The target is a ketosteroid isomerase family protein from an unclassified Nocardia.

Target sequence: MSATPHRERDLEAVRFQRSRGRSFTTLYFAQLTARQSTLELWYAEDAQLTVGDTPYVGTTAIFEQLVRFPQAGYNVNAIDVQSDIASSTLLRATGNLMLDGTPDARPFETSFTLNSSSMIADQTFQGI

Starting nanobody, numbered sequentially: EVQLVESGGGLVQAGGSLRLSCVASGIDVEEDAIAWYRQPPGNERDWVATIFGHIKLYADSVKGRFTVSRDNAKNTLYLQMNSLEPEDTATYYCWDMDDLIWGQGTLVTVSS

All structures and outcomes here are model predictions, not experimental measurements.

The first design makes the edit I55→N in the binder's CDR2, where isoleucine rests against the target's L41 and W42. Per the model, binding drops sharply relative to the start, which remains the baseline. The variant cannot be placed reliably, but a polar amide is probably a poor partner for these hydrophobic side chains.

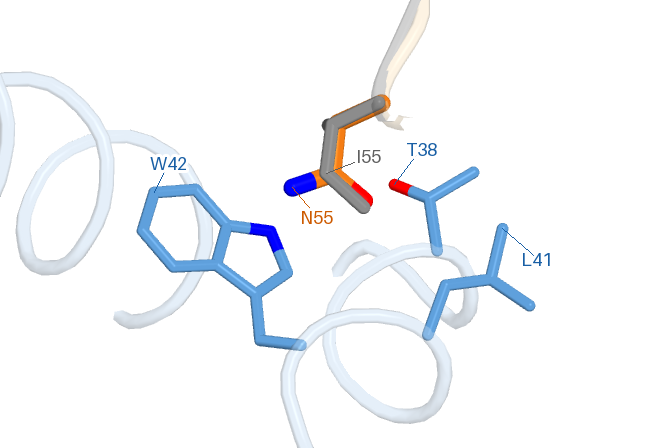
I55→N overlaid on the earlier pose near target T38, L41 and W42, with the old side chain gray, the new one orange and target residues blue. These views use one predicted model apiece and draw its polar contacts as dashes; the text follows the consensus of the predictions, so the two can differ.

Next is F52→I, also in CDR2, replacing a ring that lies against the target's F24 and L27. Predicted affinity decreases, and the edit is dropped. The pose is uncertain, though a shorter, branched side chain plausibly covers this surface less well.

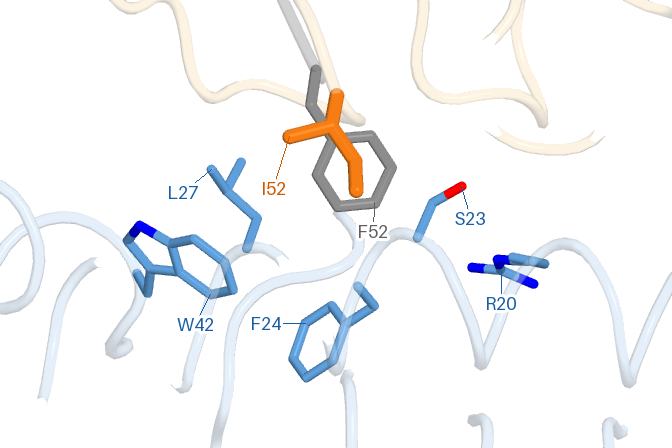
F52→I with target R20, S23, F24, L27 and W42.

E31→L and F52→G come together. E31, in CDR1, makes a backbone hydrogen bond with the target's R20, and F52 touches target F24 and L27. According to the prediction, this variant binds worse than the baseline. No dependable pose emerges. Losing the ring could leave a cavity, but the two effects can't be separated.

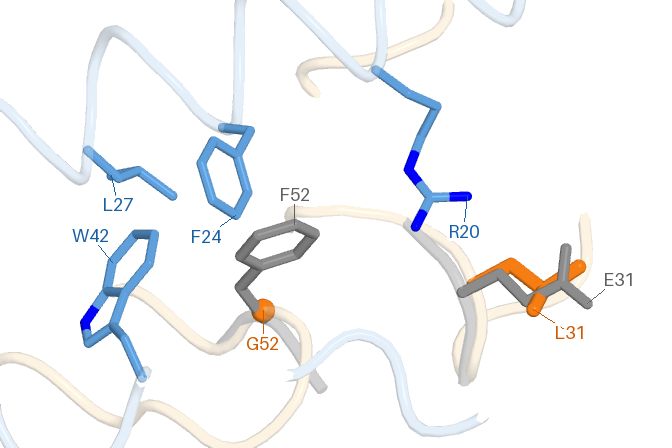
F52→G and E31→L overlaid on the earlier pose, with target R20, F24, L27 and W42.

F52→W puts a larger ring in place of the one touching target F24 and L27. This is an affinity-reducing change in the model, again without a trustworthy pose. Since both smaller and larger replacements fare worse, the site seems to want phenylalanine's particular shape.

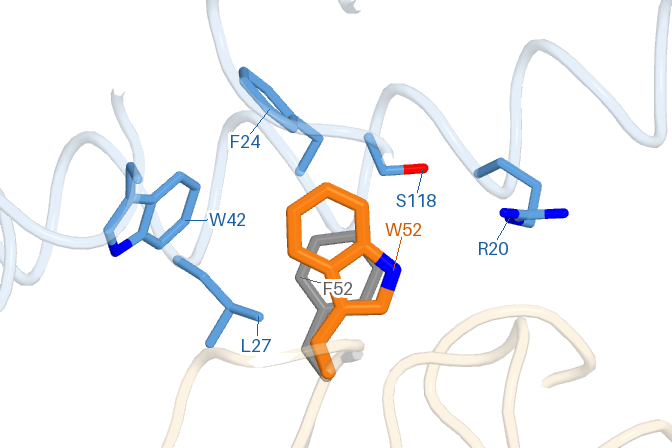
F52→W with target R20, F24, L27, W42 and S118.

G53→L adds a side chain at a CDR2 position with no consistent target contact. I'd call it a predicted winner, and it becomes the baseline. The leucine leans against the target's R20, probably burying some of the hydrocarbon stretch behind the arginine's charged tip.

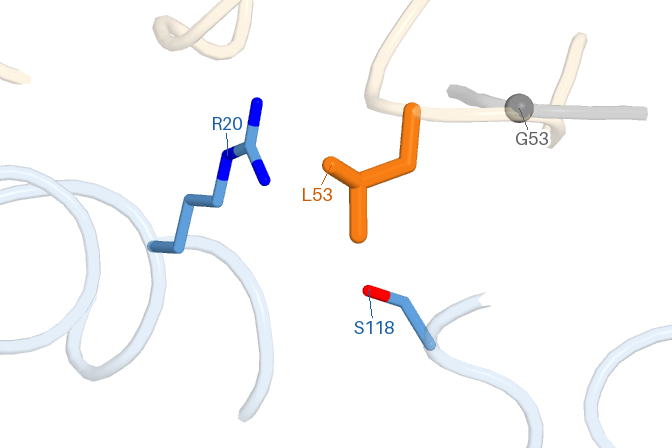
G53→L with target R20 and S118.

In CDR3, M97→L replaces a methionine touching the target's T26 and L27. Modelled binding moves neither up nor down, so methionine stays. Leucine keeps the L27 contact and loses T26, suggesting that either hydrophobic side chain does the essential job.

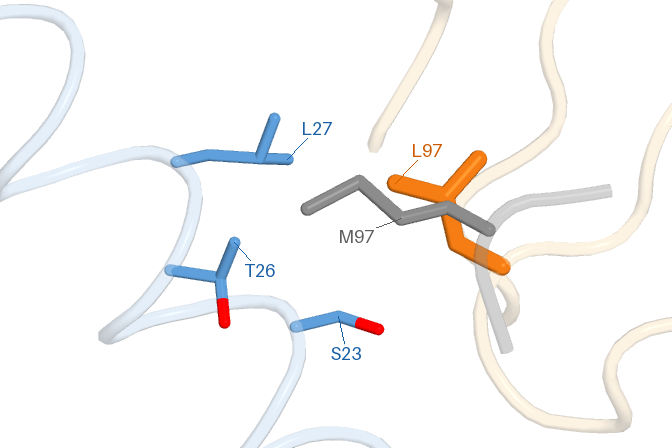
M97→L with target S23, T26 and L27.

E30→L changes a CDR1 residue that has no regular partner on the target. Predicted affinity holds, and the baseline is unchanged. Leucine finds no partner either, so the added hydrophobicity presumably has nothing to work with.

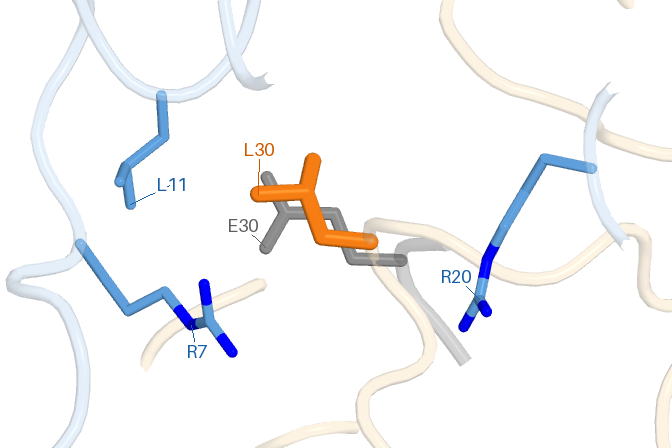
E30→L with target R7, L11 and R20.

L53→E swaps the leucine lying against target R20 for an acid. According to the prediction, it binds worse than the baseline, and leucine stays. A salt bridge looks possible on paper, but the model can't settle on a pose. Nonpolar contact likely serves this position better than complementary charge.

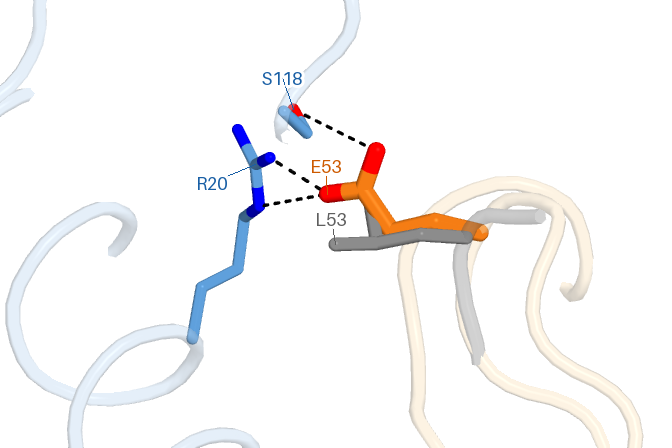
L53→E with target R20 and S118.

The next design combines L57→F in CDR2 with D98→P in CDR3. L57 touches the target's Q31, while D98 touches target S19 and hydrogen bonds to S23. The pair enhances computed affinity and becomes the baseline.

F57 reaches target T38 as well as Q31. P98 keeps the S19 contact, loses the S23 bond and makes a backbone hydrogen bond with target R22. CDR1 also engages: binder D28 meets target F16, binder D32 hydrogen bonds to target S19, and the backbone of binder A33 bonds to target S23. Binder T50 loses target L27. The larger ring and a stiffer CDR3 may reseat the nanobody, but neither edit can be credited alone.

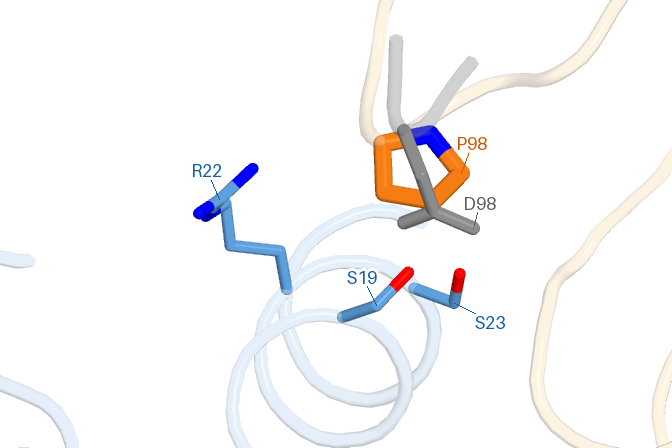
D98→P with target S19, R22 and S23.

Now E31→L is tried by itself, replacing a glutamate that lies along target R20 and forms a salt bridge with it. I'd call it a predicted loser on this baseline, so E31 stays. Leucine touches target F16 instead, and binder T50 regains target L27, but binder H54 loses its hydrogen bond to the target's L41 backbone. Here the new contacts apparently don't repay the lost polar ones.

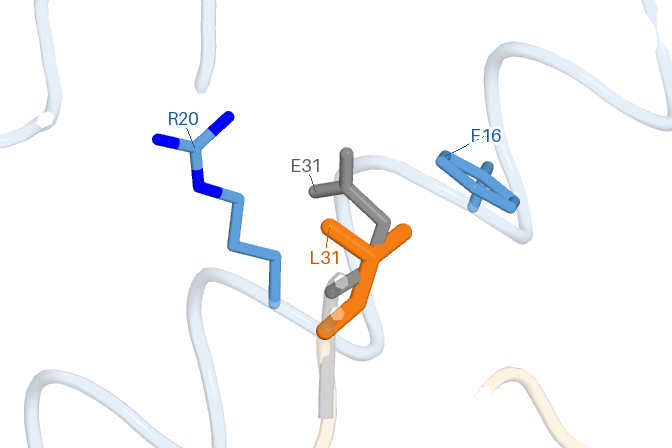
E31→L with target F16 and R20.

G26→W, in CDR1, replaces a glycine that only grazes the target's F16. Per the model, binding moves downward, and glycine is kept. The tryptophan makes no lasting target contact. Binder D28 loses F16, and binder E31 shifts its packing from target R20 to F16, so the bulky residue may be distorting the loop.

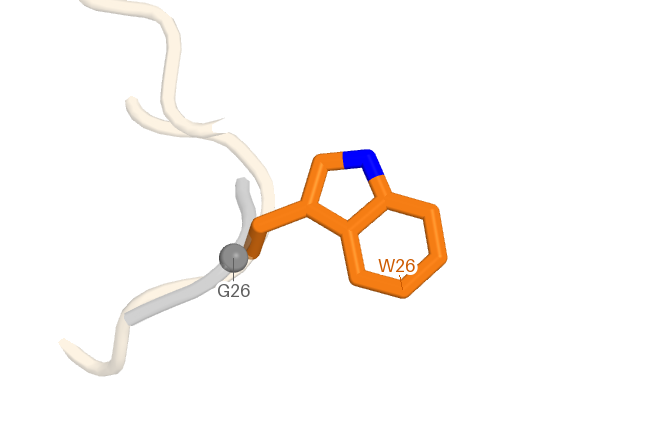
G26→W, with no target residue close enough to be drawn.

F52→I returns on the current baseline, where the ring is surrounded by target R20, S23, F24, L27 and W42. Predicted affinity falls steeply, so F52 stays. There is no reliable pose to inspect, but isoleucine probably cannot fill a pocket that now fits so closely around the ring.

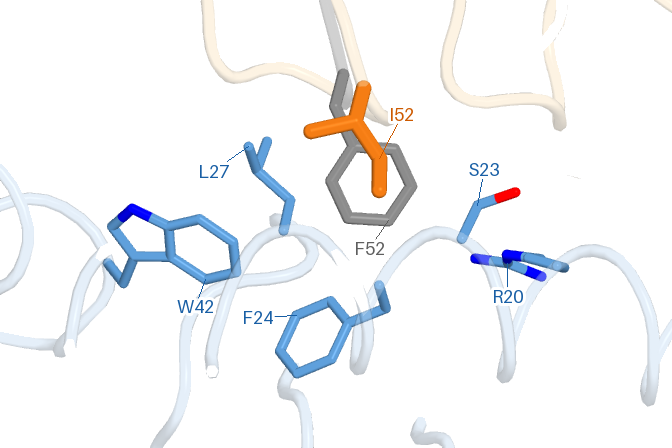
F52→I with target R20, S23, F24, L27 and W42.

F57→L, P98→L and D99→Y are made together. F57 touches target Q31 and T38, P98 touches target S19 and makes a backbone bond with R22, and D99 in CDR3 just brushes R22. According to the prediction, this variant binds far worse than the baseline and is discarded.

L57 keeps both partners, L98 keeps S19 but loses the R22 bond, and Y99 only skims target F16. The CDR1 contacts from D28, D32 and A33, which arrived with F57 and P98, disappear. That suggests those residues help position CDR1, though the tyrosine could also be responsible.

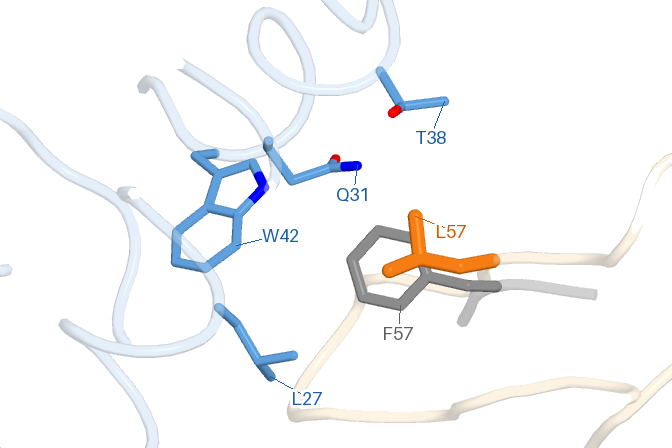
F57→L with target L27, Q31, T38 and W42.

I55→L changes the branching of the side chain against target L41 and W42. It is an affinity-enhancing change in the model and becomes the baseline. Leucine has the same partners, while binder P98 gains packing with target R22 and binder E31 loses its packing with target R20. These contacts don't clearly explain the gain, though leucine may simply fit the hydrophobic patch better.

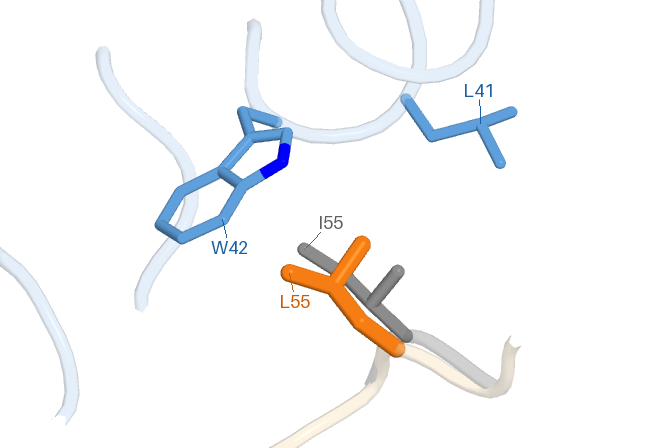
I55→L with target L41 and W42.

H54→Y, L55→V and M97→Y follow as a set. H54 hydrogen bonds to the target's L41 backbone and touches M119, L55 contacts target L41 and W42, and M97 contacts target T26 and L27. I'd call this a heavy predicted loser, and none of it is kept. The pose is unresolved, so a lost hydrogen bond, an undersized valine and crowding by either tyrosine all remain possible causes.

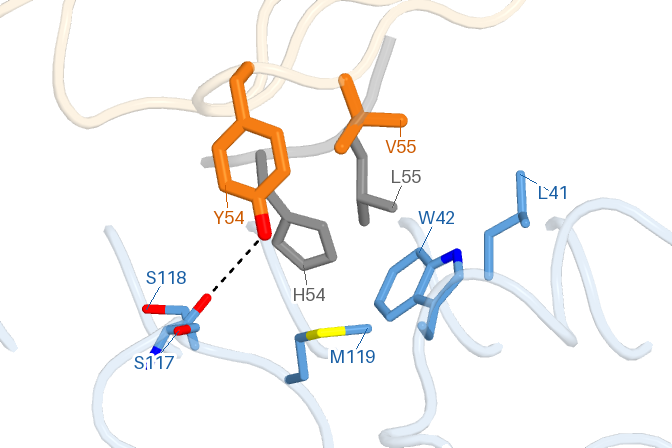
H54→Y and L55→V with target L41, W42, S117, S118 and M119.

Another design combines E31→L, I34→L and D99→N. On this baseline E31 forms a salt bridge with target R20, D99 forms one with target R22, and I34 in CDR1 has no stable target contact. Per the model, binding moves upward, and this becomes the baseline.

L31 lies against both target F16 and R20, L34 stays clear of the target, and N99 lightly touches target S19 and R22. Binder F52 loses its R20 contact. Earlier, E31→L alone reached only F16 and lowered predicted affinity, so its value appears to depend on context. The companion edits or the intervening I55→L might let it fit, but this design can't tell us which.

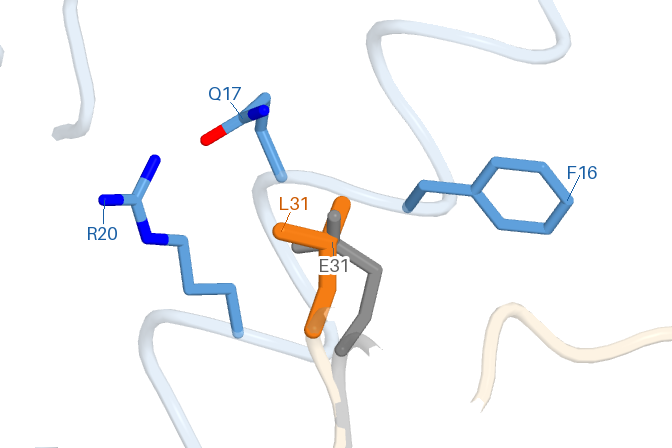
E31→L with target F16, Q17 and R20.

That design is the best overall, with a confidently modelled interface and far better predicted binding than the start. It carries E31→L, I34→L, G53→L, I55→L, L57→F, D98→P and D99→N.

Final nanobody: EVQLVESGGGLVQAGGSLRLSCVASGIDVELDALAWYRQPPGNERDWVATIFLHLKFYADSVKGRFTVSRDNAKNTLYLQMNSLEPEDTATYYCWDMPNLIWGQGTLVTVSS

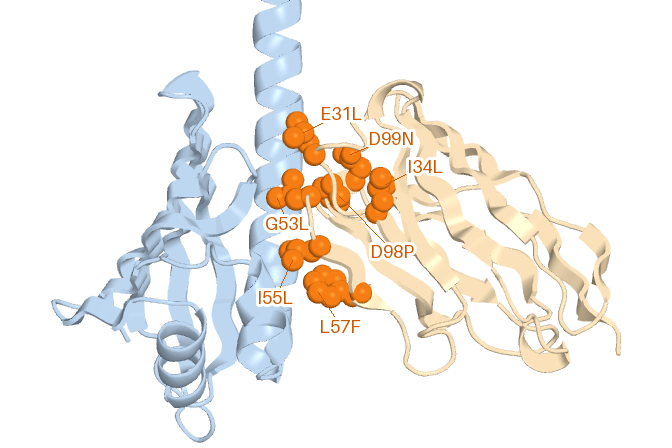
The whole final complex, with the target pale blue, the binder pale orange and side chains that differ from the start as orange spheres.

For this target, the predictions favor well-fitted hydrophobic side chains against a mostly helical surface. CDR2 supplies the core: phenylalanine at binder position 52 against target F24, L27 and W42, and leucine at 55 against target L41 and W42. Leucine is also preferred at 53, where it first meets target R20 and ends up against S118. Binder H54 bonds to the target's L41 backbone, although it was never varied alone.

Around that core, the predictions favor F57 and P98 as a pair, and accept methionine or leucine at 97 against target L27. CDR1 adds hydrogen bonds from G26, D32 and A33 to target R15, S19 and S23, respectively. L31 against target F16 and R20 is supported only in the final combination.

The predictions argue against isoleucine or tryptophan at binder position 52, asparagine at 55, glutamate at 53 and tryptophan at 26. Extra hydrophobicity away from the interface, as at 30, brings no predicted benefit. The target's arginines also need not be met with acids, since the best design gives up the salt bridges to R20 and R22 and touches both with nonpolar side chains.